# Mutations of a minibinder against an Agaricus bisporus ricin B lectin domain

The target was a ricin B lectin domain-containing protein from the mushroom Agaricus bisporus, possibly represented by a single domain.

Target sequence: MAQARKIPLDLPGTRILNGANWANNSATENLATNSGTLIIFDQSTPGQDADRWLIHNYLDGYKIFNMGSNNWASVSRGNTVLGVPEFDGQTCKWAIEYSGNGEEFWIRVPREGGGGAVWTIRPASDQGPTTVFLDLLKETDPNQRIKFVV

Starting 63-residue minibinder: MPLSPENRERIARLERFLPKLRRILRRLRRDSDDDSSSSSSSELIREYARMVDIVRRSLRALQ

Predicted starting complex, target first:
Amino acid sequence: MAQARKIPLDLPGTRILNGANWANNSATENLATNSGTLIIFDQSTPGQDADRWLIHNYLDGYKIFNMGSNNWASVSRGNTVLGVPEFDGQTCKWAIEYSGNGEEFWIRVPREGGGGAVWTIRPASDQGPTTVFLDLLKETDPNQRIKFVV
Amino acid sequence: MPLSPENRERIARLERFLPKLRRILRRLRRDSDDDSSSSSSSELIREYARMVDIVRRSLRALQ
Repeated sequence: MAQARKIPLDLPGTRILNGANWANNSATENLATNSGTLIIFDQSTPGQDADRWLIHNYLDGYKIFNMGSNNWASVSRGNTVLGVPEFDGQTCKWAIEYSGNGEEFWIRVPREGGGGAVWTIRPASDQGPTTVFLDLLKETDPNQRIKFVV
Repeated sequence: MPLSPENRERIARLERFLPKLRRILRRLRRDSDDDSSSSSSSELIREYARMVDIVRRSLRALQ
């Protein structure tokens, strides 16, 4: 049987990793913006279950829900990905594709025919914490590689 | 059935998460009654109900 890498569908409490860091989303006002709450990749757990996600089928894609904040991962202004409190099928639906390498995936904005922008983790800097942007797929970019760990 | 420390943490997490989902689902159902023509409300209700079911099954499997 050909081995498709399993996405941990319907397995509450999944961590979403990039390198040694994992996604968290907290309702703290320090991370709030006009469009939603920052999704931070680091090694913290800033609130109970802020690093735990439920990934579930939605139509021909997936929805990504944070168990701590009750926010959905959403496309937002400025090619960013934020946690939002209200689900919207146009901004909160994701494609998840196996990268062909190890247990790594890309999380992509769905587009007819493929080719949507992917989650790209910007490294932390003196301008702020590691956050999530949307950029064109670059197959060699480690900042676009995602692992799911239950 | 033996419970590892990891599974005890998963159970505790799911037991905290389930009432949060139920509160959201109850609110959506109440709001849908006030706006009975909204098909997007029905879809959201189904999605949250599905998540409640997933959590319940996961709790059963862990215990």

The target site combined a largely hydrophobic strand surface (L54, H56, Y58, F65, W72), including charged K63, with loops bearing P12, D49, R52, M67 and F87. Binder helices 1 and 2 lay against it. All structures and binding changes were computed, and none was measured in the laboratory.

## 1. L21M

Binder L21, in helix 1, rested on target F65. With L21M, the starting design was predicted to be far outperformed, and the mutant became the current lead. Methionine also lay against F65, while binder E43 and L44 gained contacts with target F87 and E86, respectively. Its flexibility may have let the helices settle better.

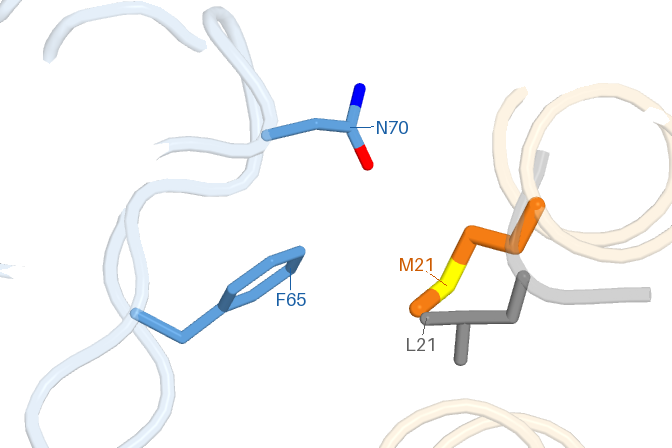
L21M beside target F65 and N70, with the old side chain gray, the new one orange and target residues blue. These views use one predicted model apiece and draw its polar contacts as dashes; only those that persist from model to model count as bonds in the text.

## 2. M51L

Binder M51, in helix 2, touched target L54, H56, K63, F65 and W72. With M51L, predicted binding came out weaker than for the current lead. Leucine kept all of these but H56, suggesting that a shorter, branched chain fitted this surface less well.

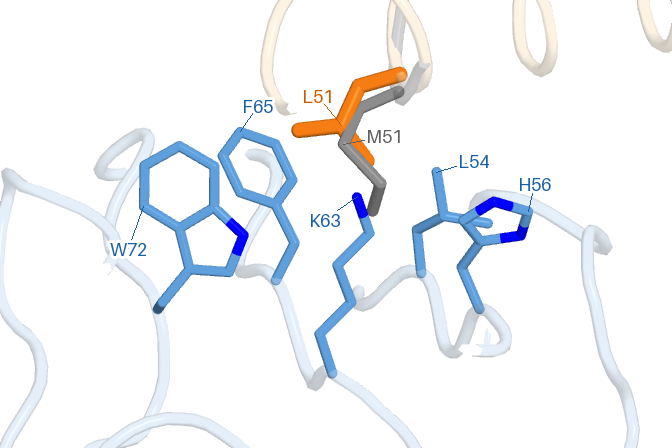
M51L among target L54, H56, K63, F65 and W72.

## 3. R10E

Binder R10, in helix 1, only grazed target V150. Recognition of the target was predicted to deteriorate with R10E. Glutamate brushed target P12 and G13, and binder Y48 lost a hydrogen bond to target N70. Such marginal contacts at the mutated position offered no clear explanation.

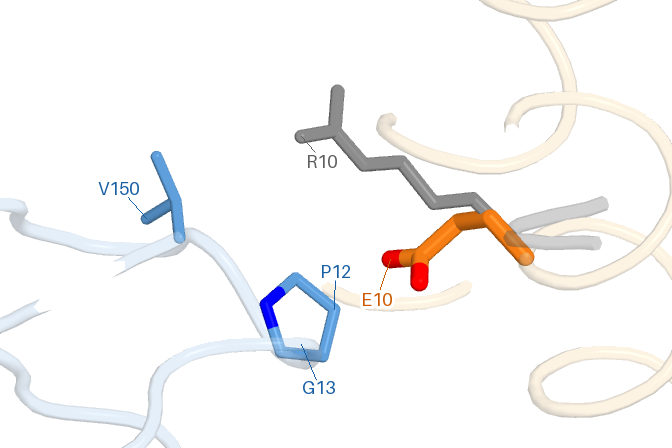
R10E near target P12, G13 and V150.

## 4. I54W

Binder I54, in helix 2, contacted target D10, L54 and H56. I54W yielded a binder expected to grip more firmly, and it was carried forward with L21M. Tryptophan kept those contacts and added target L11 and P12, while binder R13 gained a hydrogen bond to the P12 backbone and a salt bridge to target D49. The broad indole ring probably helped by spanning strand and loop.

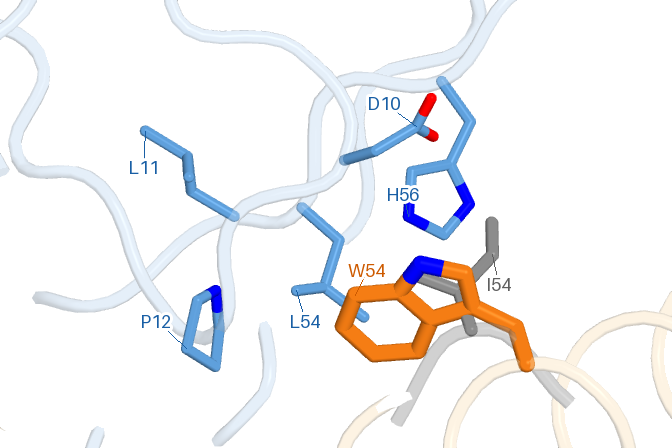
I54W against target D10, L11, P12, L54 and H56.

## 5. R16G and M21L

In helix 1, binder R16 touched target Q48 and paired with D49, while binder M21 lay on target F65 and N70. The current lead was predicted to be a far better binder than the R16G/M21L mutant. Neither new residue held a steady contact. Reversing L21M and placing glycine in a helix could both have contributed.

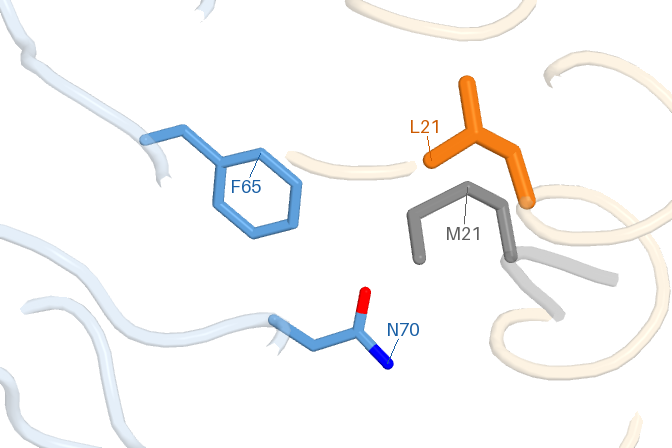
M21L beside target F65 and N70.

## 6. R13F

Binder R13, in helix 1, hydrogen-bonded to the target P12 backbone, formed a salt bridge with D49, and lay against M67 and the like-charged R52. With R13F, computed binding came out far weaker. The mutant could not be placed reliably, possibly because phenylalanine could supply neither polar interaction.

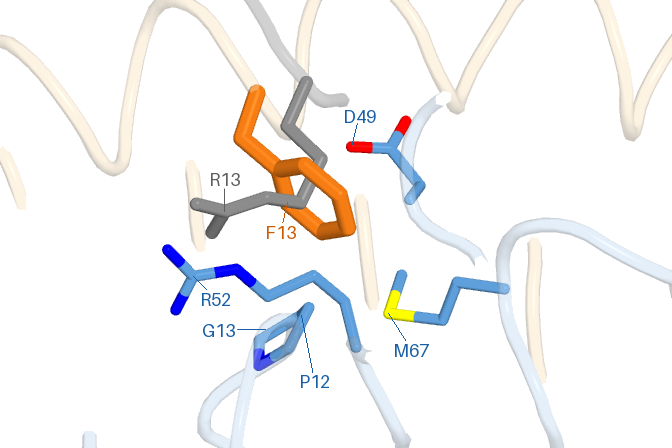
R13F among target P12, D49, R52 and M67.

## 7. R13F and W54I

R13F was next combined with W54I, replacing both the binder arginine that linked target P12 and D49 and the tryptophan covering target D10 to P12, L54 and H56. Modelled recognition deteriorated sharply. Phenylalanine touched target G13, D49, R52 and M67 without polar bonds, and isoleucine did not reach target L11. Packing apparently could not replace the arginine's bonds, although the share due to W54I was unclear.

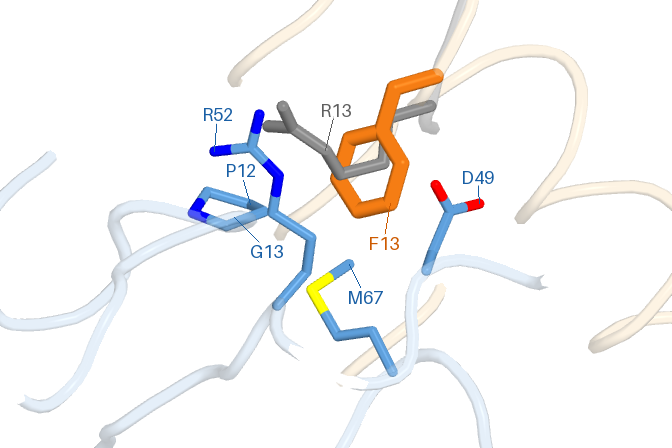
R13F in the double mutant, near target G13, D49, R52 and M67.

## 8. L14A

Binder L14, in helix 1, sat against target P12. L14A yielded a binder predicted to grip far less firmly than the current lead. Alanine made no lasting contact, and binder R10 and R13 also lost their hold on P12. Leucine's bulk probably supported this whole group of interactions around the proline.

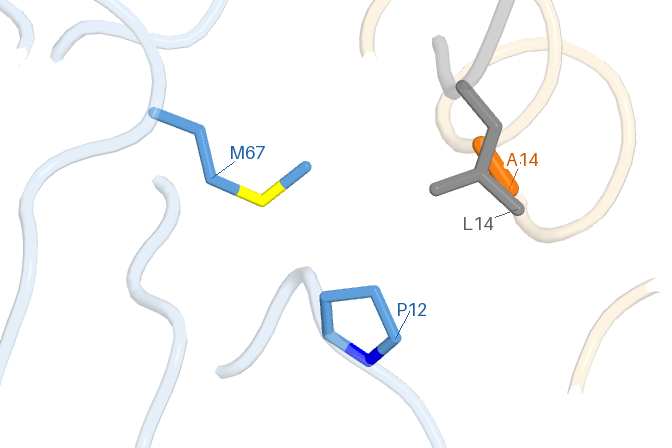
L14A near target P12 and M67.

## 9. R16Y

R16Y replaced the binder arginine that touched target Q48 and paired with D49. The current lead remained by far the better predicted binder. Tyrosine lay against D49 and hydrogen-bonded to it, but the binder shifted and its R13 lost the D49 salt bridge. The bulky ring may have displaced helix 1.

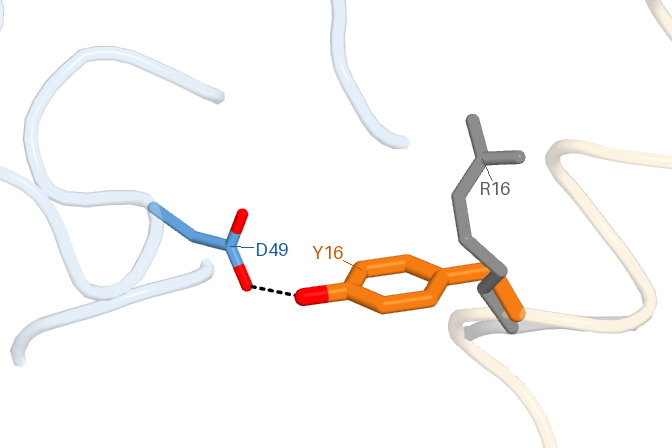
R16Y beside target D49, with the old binder superimposed on the new pose.

## 10. R16V

Binder R16, next to target Q48 and D49, was also changed to valine. With R16V, predicted binding came out about equal to that of the current lead, which was retained. Valine had no persistent target contact, implying that this salt bridge was dispensable and that its loss alone did not explain the tyrosine result.

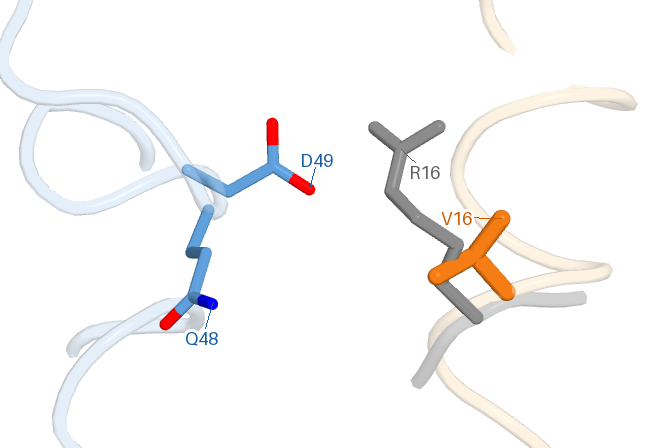
R16V near target Q48 and D49.

## 11. E47R

Binder E47, in helix 2, formed a salt bridge with target K63 and touched F87. Recognition was predicted to deteriorate greatly with E47R. No dependable binding arrangement emerged, plausibly because the charge reversal turned attraction to K63 into repulsion.

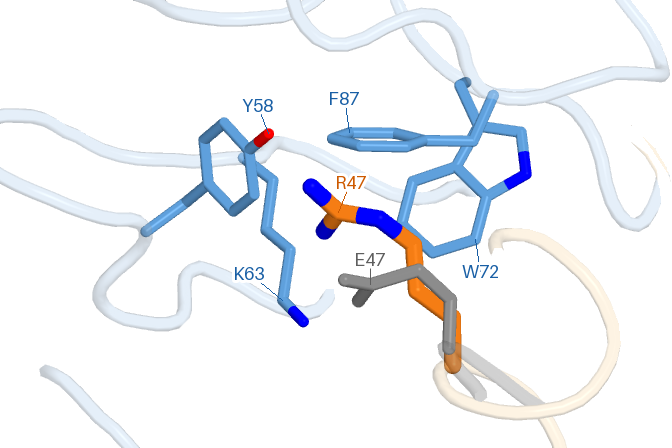
E47R, superimposed on the earlier design's pose, near target Y58, K63, W72 and F87.

## 12. E43Q and S58A

In helix 2, binder E43 hydrogen-bonded to target Y58, whereas binder S58 had no regular partner on the target. E43Q with S58A yielded a binder expected to grip more firmly, and both mutations joined the current lead. Glutamine rested on target F87, alanine made no steady contact, and binder L44 exchanged target F87 for W72. Removing a charge near the target's acidic E86 and D88 may have helped, as may alanine's preference for helices, but neither mutation was tested alone.

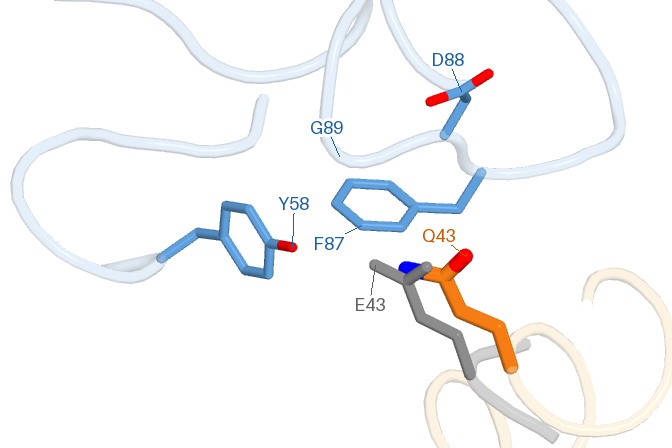
E43Q near target Y58, F87, D88 and G89.

## 13. I24T and W54I

Binder I24, in helix 1, touched target N70, and binder W54 covered target D10 to P12, L54 and H56. The current lead was predicted to bind better than the I24T/W54I mutant. Threonine hydrogen-bonded to N70, while isoleucine lost L11 and P12. Reduced loop coverage was a plausible cause, though the effect of I24T was not isolated.

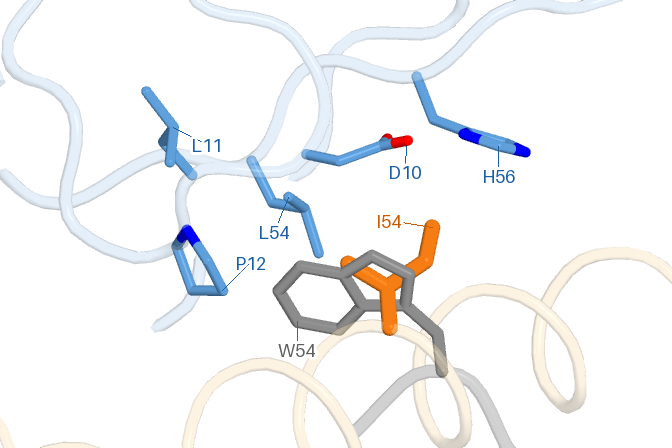
W54I against target D10, L11, P12, L54 and H56.

## 14. R13N and E47Q

Binder R13 and E47 formed salt bridges with target D49 and K63, respectively. With R13N and E47Q, computed binding came out far weaker, and the binder's placement was uncertain. Neutral amides could preserve neither charge pair, so either mutation or both may have been responsible.

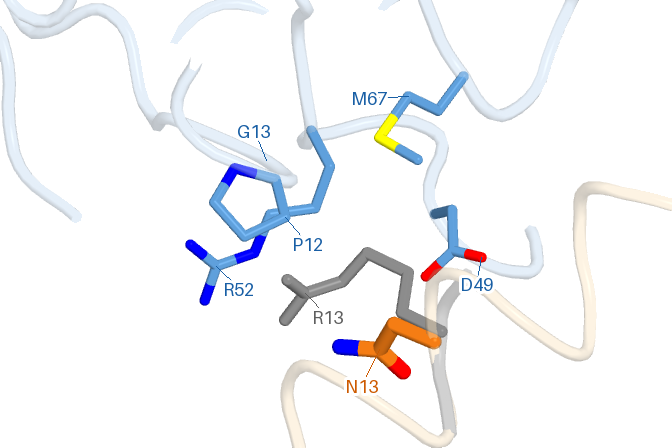
R13N, superimposed on the earlier design's pose, near target P12, D49, R52 and M67.

## 15. R13F

R13F was tried again in the lead carrying E43Q and S58A, where binder R13 still linked target P12 and D49. Predicted recognition deteriorated severely. No reliable pose was found, again consistent with a need for arginine's polar bonds.

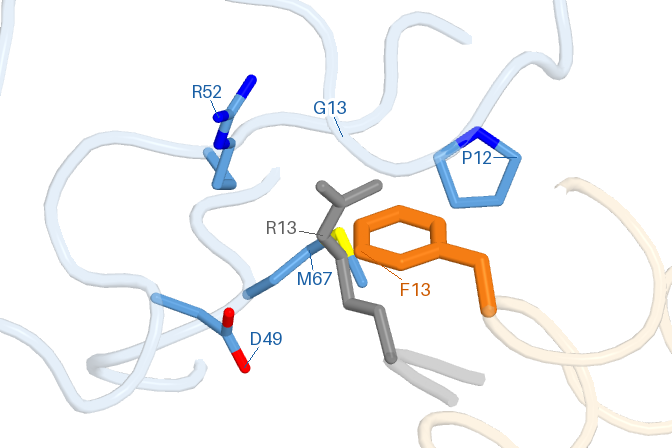
R13F beside target P12, G13, D49, R52 and M67.

## 16. R13K and L14R

Binder R13 and L14 both engaged target P12, with R13 also reaching D49, R52 and M67. R13K with L14R yielded a binder modelled to grip far less firmly, with no trustworthy pose. Lysine kept the charge but lacked arginine's reach and flat hydrogen-bonding group, while L14R put a charge at a hydrophobic contact. Either could have accounted for the loss.

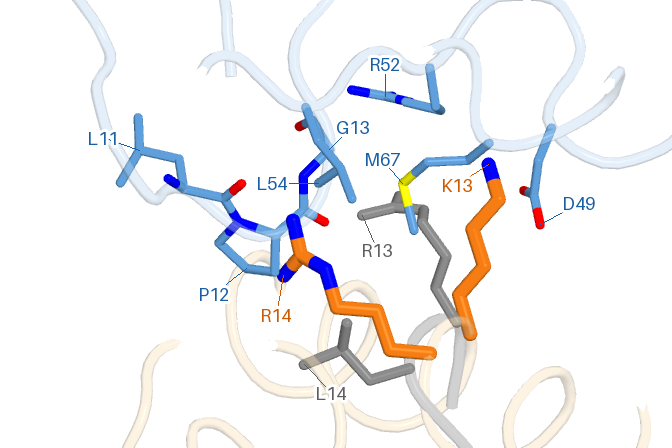
R13K and L14R, superimposed on the earlier design's pose, near target P12, D49, R52, L54 and M67.

## Final design and target preferences

The best design carried L21M, E43Q, I54W and S58A. It was predicted to bind far better than the starting design, through a confidently modelled interface.

Final sequence: MPLSPENRERIARLERFLPKMRRILRRLRRDSDDDSSSSSSSQLIREYARMVDWVRRALRALQ

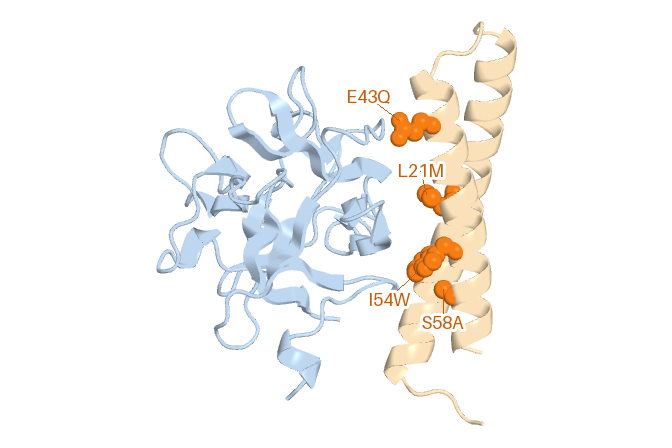
The final complex, with the target pale blue, the binder pale orange and side chains that differ from the start as orange spheres.

On binder helix 1, the predictions favored arginine at 13 to link target P12 and D49, leucine at 14 against P12, and methionine at 21 on target F65. On helix 2, they favored glutamate at 47 opposite target K63, methionine at 51 on the hydrophobic strands, and tryptophan at 54 reaching the P12 loop. Binder Q43 and A58 were favored as a pair. Binder F17 and Y48 supplied aromatic packing around target F65 but were never varied.

The predictions disfavored replacing binder R13, reversing the charge at 10 or 47, and using shorter side chains at 14, 21, 51 or 54. Binder position 16 tolerated valine despite losing its salt bridge, whereas tyrosine there was strongly disfavored.